# Designing a nanobody against a gene transfer agent family protein

The target is a gene transfer agent family protein from Methylocystaceae.

Target sequence: MPQTCIHADLAGRRRKFELRLGEIGELERLCNAGIGAIYMRLVSMQWRNDDIRETIRLGLMGGGASEPDATMVVMRYIDPEPKGRHLALAASILSACIEGAPEGNAEGEGPKSDASETSPPSTKSAAPSA

Starting nanobody, numbered sequentially along the chain: QVQLQESGGGLVQAGGSLRLSCAASGRTDGIYSMGWFRQAPGTEREFVAAILRSTEEMYYADSVKGRFTISIDKAKNTVYLQMNSLKPEDTAVYYCAALASDRSGLQDFYWGQGTQVTVSS

In silico complex, binder last:
């Protein structure tokens, strides 16, 4: 059975992310676009800041974090950094919501983020703003 | 892991053309999209163009529409940027980028090392 949650590392902690119906509604309102369009902006490298920030924040909430805790995480660990650094996490959260979580990750025993976290330097950049 | 290698940069006079190439190697079967960004000294890195691997739908920054064309050779996992009618404002280091899934199925974003394009007036 495909699930819609993922587990991934953020700021040195393994965290659960999920966009449930309530989080989807709020994300679409905040980004003024359907989740399919938000996802397409991410994968086509056309992201807006809130496409990344709000996907991660609402994903944390759907994964069980309280709103104040999710807000603190993004304020502390996302907001001070270039948003392109967090593109891949946001895309993974939305992909799980839209297409179902990857096998292995969806069973609550997610893989460690061992591939990309050690490869590219920290030179991710923002897409043009809309 | 995906590794990106750009080539094709150089010096060209205004009005001229260059074609950049970016070859992807490693675990290329998970690539969703590839694209180009550029950075001039003293500026932030800016989006130039992107292409989705599966549909080949293309996206361009307004400043390059009509002059630049992105394309992909899926068999070679290579993306190209044909740059025509070049202007001095196009002078920058051009970086290839790719969004791809990793072994776990989560997504990662990769950068090349860059290739210099210099357009003289």
């Amino acid at each position: 059975m495909p699930q819609t949650c993922i587990h991934a590392d953020l700021a040195g902690r393994r965290r659960k992310f999920e966009l449930r119906l309530g989080e989807i509604g709020e994300l679409e309102r905040l980004c003024n676009a359907g989740i399919g369009a938000i996802y397409m902006r991410l994968v086509s490298m056309q992201w807006r800041n809130d496409d990344i920030r709000e996907t991660i924040r609402l994903g944390l909430m759907g994964g069980g974090a309280s709103e104040p805790d999710a807000t603190m995480v993004v304020m502390r660990y996302i907001d001070p950094e270039p948003k392109g650094r967090h593109l891949a996490l946001a895309a993974s959260i939305l992909s799980a919501c839209i297409e179902g979580a990857p096998e292995g990750n969806a069973e609550g025993e997610g893989p460690k983020s061992d591939a990309s976290e050690t490869s590219p330097p920290s030179t991710k950049s923002a897409a043009p703003s809309a | 892991q995906v590794q990106l290698q750009e080539s094709g940069g150089g010096l060209v006079q205004a009005g001229g053309s260059l074609r950049l190439s970016c070859a992807a190697s490693g675990r290329t079967d998970g690539i969703y999209s590839m694209g180009w960004f550029r950075q001039a000294p003293g500026t932030e890195r800016e989006f130039v163009a992107a292409i989705l691997r599966s549909t080949e739908e293309m996206y361009y920054a307004d400043s390059v529409k009509g002059r630049f064309t992105i394309s992909i050779d899926k068999a070679k996992n290579t993306v190209y940027l044909q740059m025509n009618s070049l202007k001095p404002e196009d002078t920058a280091v051009y970086y290839c980028a790719a969004l791809a899934s990793d072994r776990s199925g989560l997504q990662d974003f990769y950068w090349g090392q860059g290739t210099q394009v210099t357009v003289s007036s």

Every structure and binding effect described here is computed rather than measured.

## Leu106 in CDR3

Problem: The binder's Leu106 packs against the target's Ile6, Ser92 and Asn105. How does L106D fare?

Solution: The variant underperforms in silico, so the starting design remains the parent. Asp106 only grazes the target's Pro111 and Lys112, the binder shifts, and its Gln107 loses a hydrogen bond to the target's Tyr39. A carboxylate is costly to bury and probably cannot replace leucine's nonpolar packing.

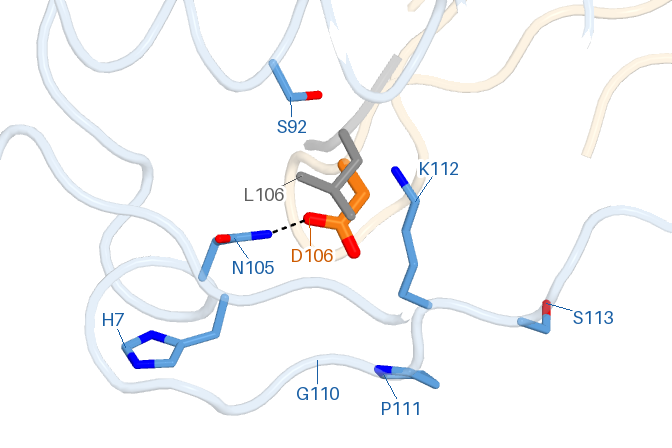
L106D, with the old side chain gray, the new one orange and target residues blue, including Ser92, Asn105, Pro111 and Lys112. Each close-up shows one of several predicted models, with close polar atoms joined by dashes; the text follows the consensus of the predictions, so the two can differ.

## CDR2

Problem: The binder's Tyr59 lies against the target's Ser44 and Gln46. What does Y59S do?

Solution: It is predicted to impair binding and is dropped. No reliable pose emerges, so the new contacts are unknown. Serine keeps a hydroxyl but presumably lacks the ring's reach and surface.

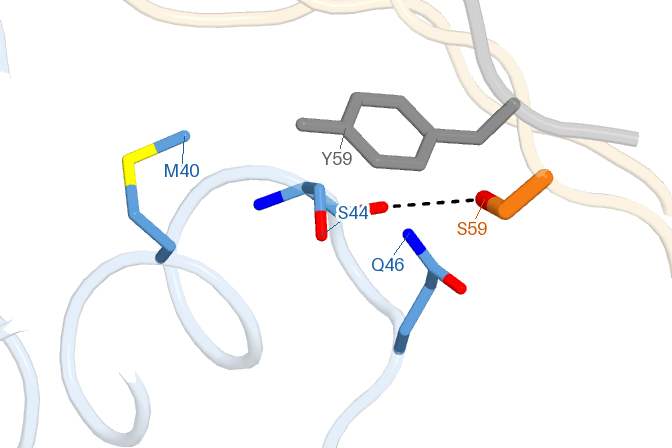
Y59S near the target's Met40, Ser44 and Gln46.

Problem: The binder's Ala50 rests on the target's Met45. Does A50T make a difference?

Solution: The variant is about level by the score, and the parent stays. Thr50 touches the target's Ser44 as well as Met45. There seems to be room for a slightly larger side chain, but little reward.

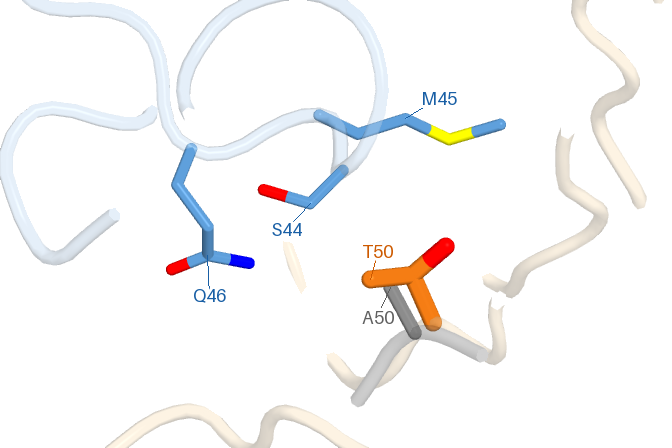
A50T beside the target's Ser44, Met45 and Gln46.

## Peripheral positions in CDR3 and CDR1

Problem: The binder's Asp102, in CDR3, has no steady contact with the target. What follows from D102N?

Solution: This variant outperforms in silico and becomes the parent. The pose shifts, and Asn102 brushes the target's Asp114. Removing a negative charge near that aspartate may ease repulsion, though the contact is too faint to be sure.

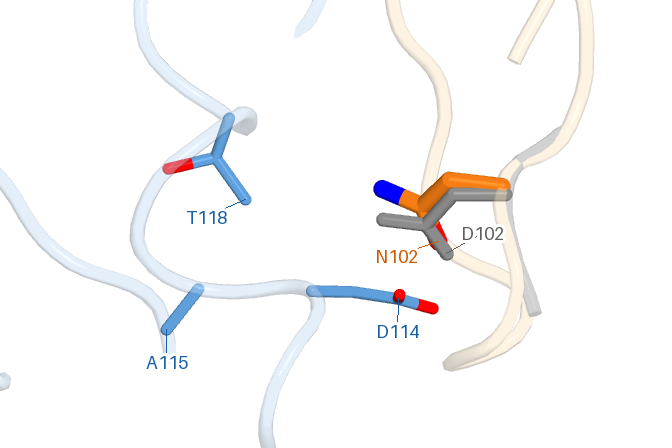
D102N near the target's Asp114, Ala115 and Thr118.

Problem: The binder's Met34, in CDR1, hardly reaches the target's Met45. How does M34V compare?

Solution: Binding is predicted to improve, and the edit is carried forward. Val34 is just as marginal a contact, but the binder resettles: its Leu99 gains the target's Leu87, while its Ala97 leaves Met45. Position 34 usually faces a nanobody's core, so the effect may be indirect.

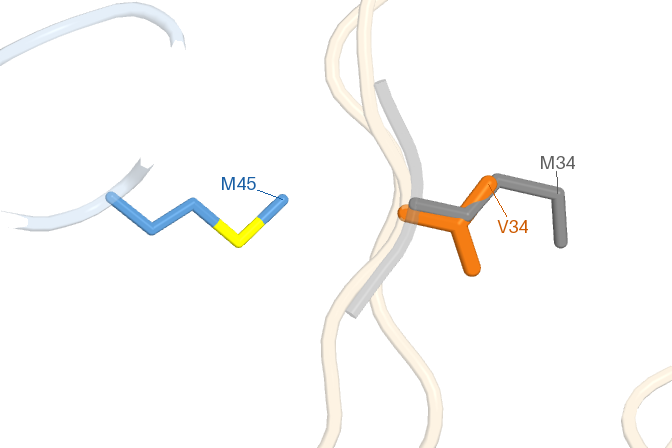
M34V near the target's Met45.

## CDR3 along the target's helices

Problem: The binder's Phe109 packs against the target's Met45 and Leu87. What is the effect of F109Y?

Solution: The variant is far inferior by the score and is discarded. The model cannot place it with confidence. Tyrosine adds only a hydroxyl, which plausibly finds neither room nor a hydrogen-bonding partner among these nonpolar side chains.

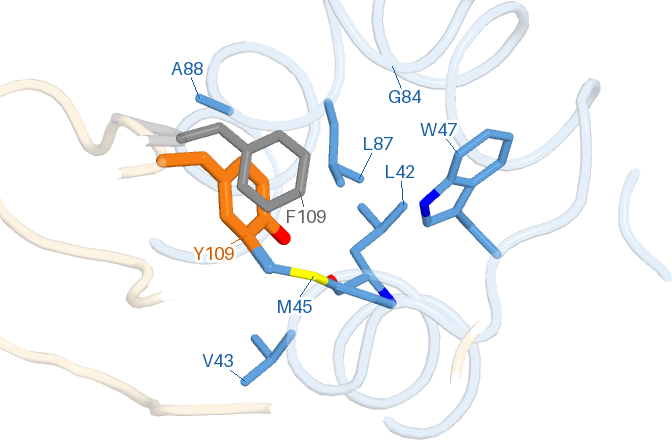
F109Y among the target's Val43, Met45, Trp47 and Leu87.

Problem: The binder's Asp108 only skims the target's Ala88. How does D108N turn out?

Solution: It is predicted to impair binding greatly, so Asp108 stays. In a shifted pose, Asn108 lightly touches the target's Ala88, Lys112, Ser113, Asp114 and Glu117, and the binder's Leu52 loses the target's Val43. These contacts do not explain so large an effect; the aspartate may help shape CDR3.

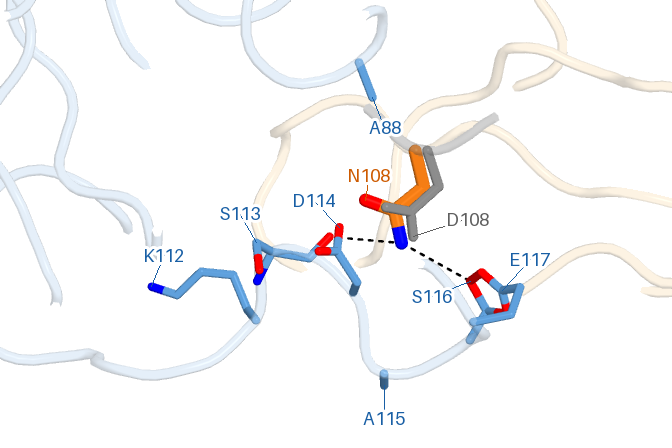
D108N with the target's Ala88 and the stretch from Lys112 to Glu117.

Problem: The binder's Gln107 hydrogen-bonds to the target's Tyr39, packs on Ala91 and bonds through its backbone to Ser92. What happens with Q107F?

Solution: The variant is far superior by the score and takes over as parent. Phe107 keeps the backbone bond and packs against the target's Tyr39, Ala88 and Ala91. As the pose adjusts, the binder's Tyr32 gains the target's Val43, while its Ala50 and Leu52 release the target's Met45 and Ser44, respectively. Covering this largely nonpolar helical surface with a ring appears to outweigh the lost side-chain hydrogen bond.

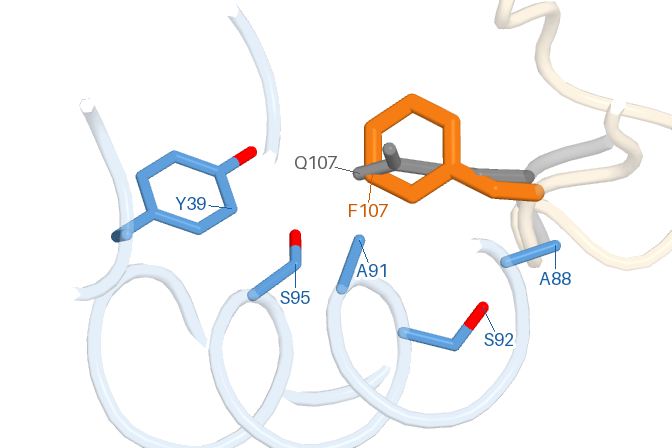
Q107F with the target's Tyr39, Ala88, Ala91 and Ser92.

Problem: The binder's Asp108 still makes only glancing contact with the target's Ala88. How does D108R perform?

Solution: It underperforms in silico and is not kept. Arg108 grazes the target's Ala88, Gly110 and Lys112. Among other rearrangements, the binder's Phe47 leaves the target's Met45 for Ala126, and its Leu106 loses the target's Ser92. As with asparagine, losing the aspartate may unsettle the loop.

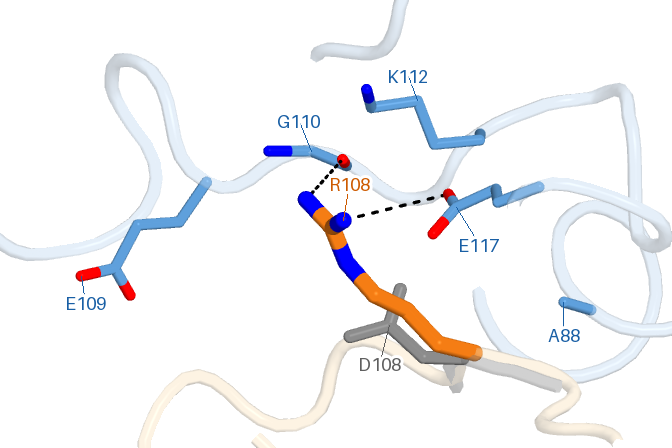
D108R, with the old binder laid onto the new pose, near the target's Ala88, Gly110 and Lys112.

Problem: The binder's Gly105 just brushes the target's Pro102. What does G105V bring?

Solution: Predicted binding is impaired, and the parent stands. Val105 packs against the target's Ser95, Ala96 and Ala101, but the pose moves and the binder's Leu106 comes off the target's Ser92. Glycine's small size or backbone freedom may be what seats its neighbor.

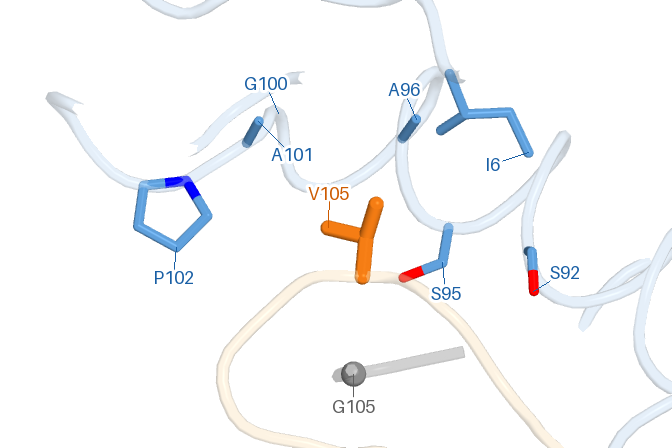
G105V near the target's Ser95, Ala96, Ala101 and Pro102.

Problem: The binder's Leu99 packs against the target's Val43, Leu87 and Ala88. How does the isomeric edit L99I compare?

Solution: The variant underperforms heavily in silico and is set aside. Ile99 keeps the target's Val43 and Leu87 but trades Ala88 for Met45 as the binder shifts. Isoleucine branches closer to the backbone, so shape probably matters here beyond hydrophobicity.

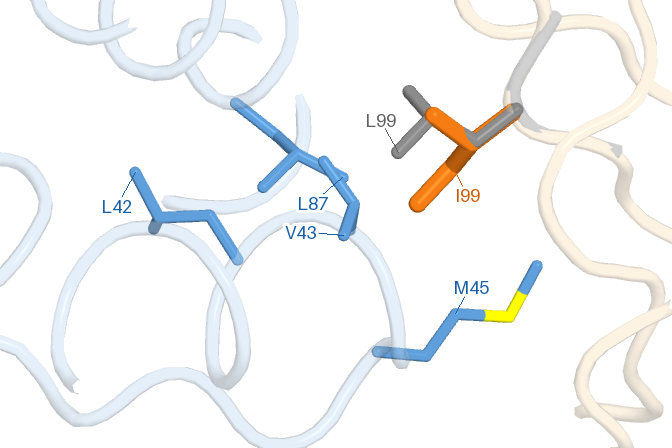
L99I, with the old binder laid onto the new pose, beside the target's Val43, Met45 and Leu87.

Problem: The binder's Asn102 has no persistent target contact in the current parent. What does N102L do?

Solution: By the score it is inferior, so Asn102 remains. The pose shifts, Leu102 packs on the target's Gly110, and the binder's Leu106 gains the target's Pro111. Added contacts do not account for the decline. This apparently exposed position may suit a neutral polar residue better than either a greasy or an acidic one.

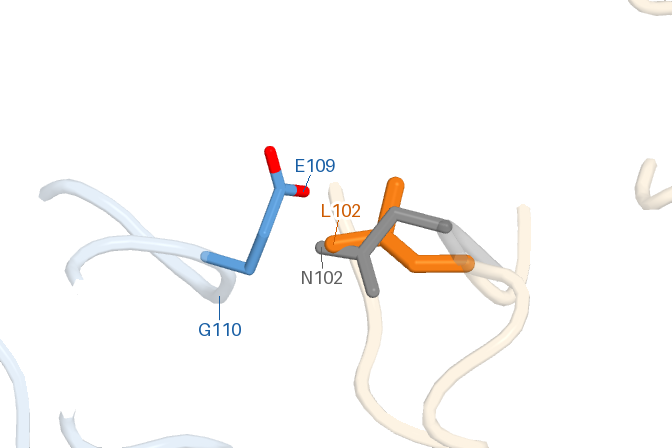
N102L, with the old binder laid onto the new pose, near the target's Glu109 and Gly110.

Problem: The binder's Asp108 sits at the fringe of the target's Ala88. What is the result of D108P?

Solution: The edit is predicted to impair binding severely and is dropped, with no trustworthy pose to inspect. Proline restricts the backbone and removes its amide hydrogen. Together with asparagine and arginine, it suggests that the loop depends on aspartate, though the mechanism is unresolved.

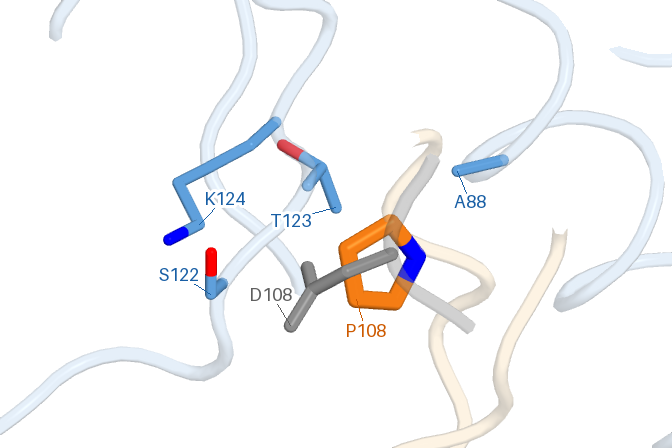
D108P, with the variant laid onto the parent's pose, near the target's Ala88, Ser122, Thr123 and Lys124.

Problem: The binder's Phe107 covers the target's Tyr39, Ala88 and Ala91, with a backbone hydrogen bond to Ser92. How does F107V fare?

Solution: It is far inferior by the score, and the parent is unchanged. Val107 keeps only the target's Ala91 and the backbone bond. In the shifted pose, the binder's Tyr32 and Leu99 lose the target's Val43 and Ala88, respectively. Valine seems too short to span the site.

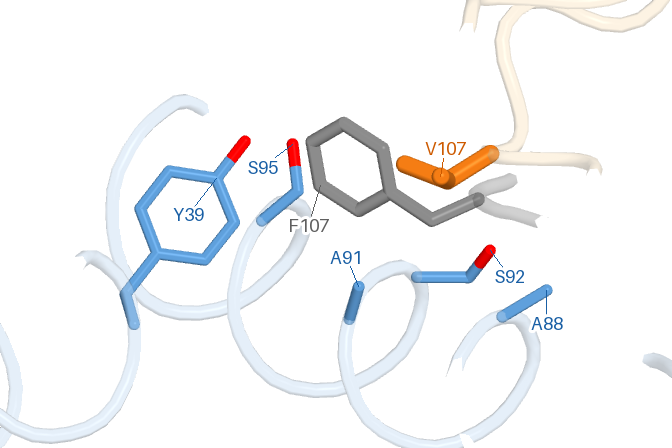
F107V with the target's Tyr39, Ala88, Ala91 and Ser92.

Problem: Starting from the same Phe107 contacts with the target's Tyr39, Ala88, Ala91 and Ser92, what does F107L do?

Solution: The variant underperforms in silico, though less than valine, and Phe107 stays. Leu107 also retains just the target's Ala91 and the bond to Ser92, while the binder moves and its Leu99 loses the target's Leu87. Extra bulk may help, but neither aliphatic residue reaches Tyr39 as the ring does.

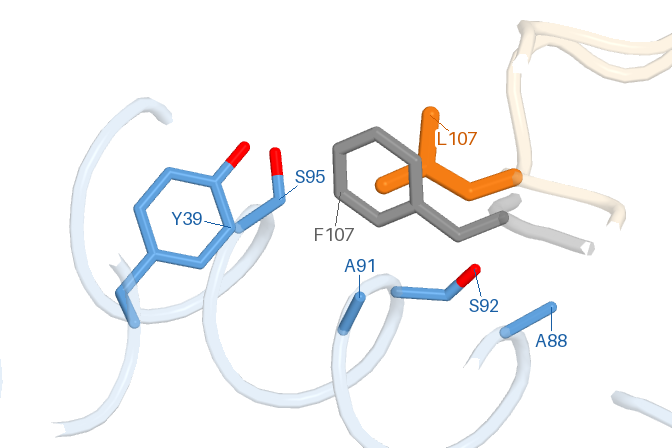
F107L beside the target's Tyr39, Ala88, Ala91 and Ser92.

Problem: The binder's Leu99 bridges the target's Val43, Leu87 and Ala88. What comes of L99V?

Solution: A large impairment of binding is predicted, and the edit is not adopted. Val99 touches the target's Val43 and Met45 but neither Leu87 nor Ala88, and the shifted binder's Tyr32 loses Val43. Both valine and isoleucine branch early and miss Ala88, which suggests that leucine's reach matters.

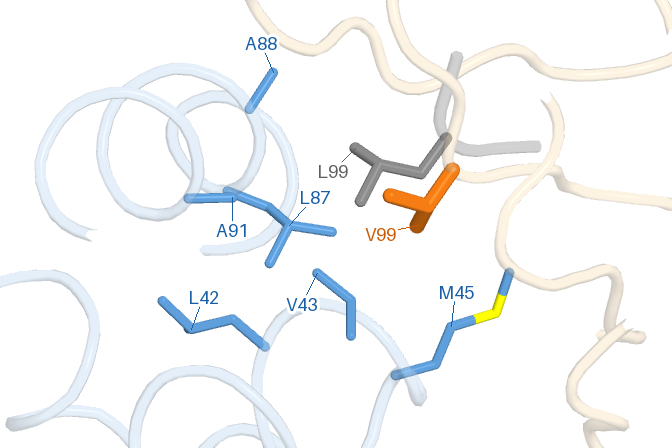
L99V among the target's Val43, Met45, Leu87 and Ala88.

## What the target wants from a binder

The best design carries M34V, D102N and Q107F. It is far superior to the start by the score, and its interface is modelled with confidence.

Final sequence: QVQLQESGGGLVQAGGSLRLSCAASGRTDGIYSVGWFRQAPGTEREFVAAILRSTEEMYYADSVKGRFTISIDKAKNTVYLQMNSLKPEDTAVYYCAALASNRSGLFDFYWGQGTQVTVSS

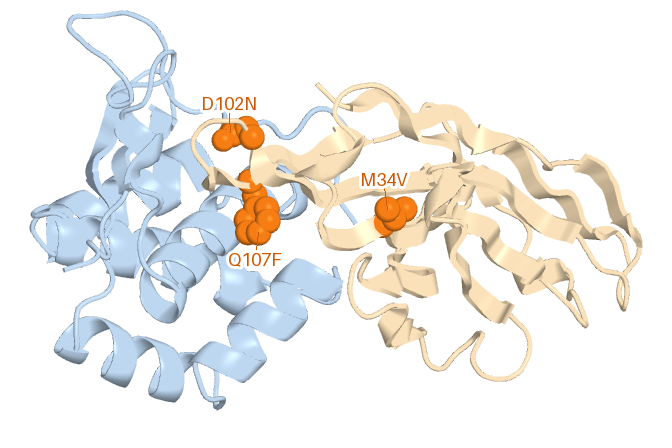
The final complex, with the target pale blue, the binder pale orange and side chains that differ from the start as orange spheres.

The predictions favor closely fitted nonpolar side chains in CDR3. The binder needs an aromatic Phe107 against the target's Tyr39, Ala88 and Ala91, and Phe109 against Met45, Trp47 and Leu87. Leucine suits position 99, across the target's Val43, Leu87 and Ala88, and position 106, against Ile6, Ser92 and Pro102.

Outside CDR3, the predictions favor keeping the binder's Tyr59 ring on the target's Ser44 and Gln46. The binder's Tyr32, Ser33, Phe37, Phe47 and Leu52 also engage the target's Val43 to Trp47 stretch, but were not varied. Val34, Asn102, Gly105 and Asp108 are the preferred binder residues at their positions despite little direct contact.

The predictions argue against a negative charge at binder position 106, a hydroxyl on the ring at 109, early branching at 99, smaller side chains at 59 or 107, and replacing Asp108. Extra contacts alone, as with Leu102 or Val105, do not ensure better predicted binding.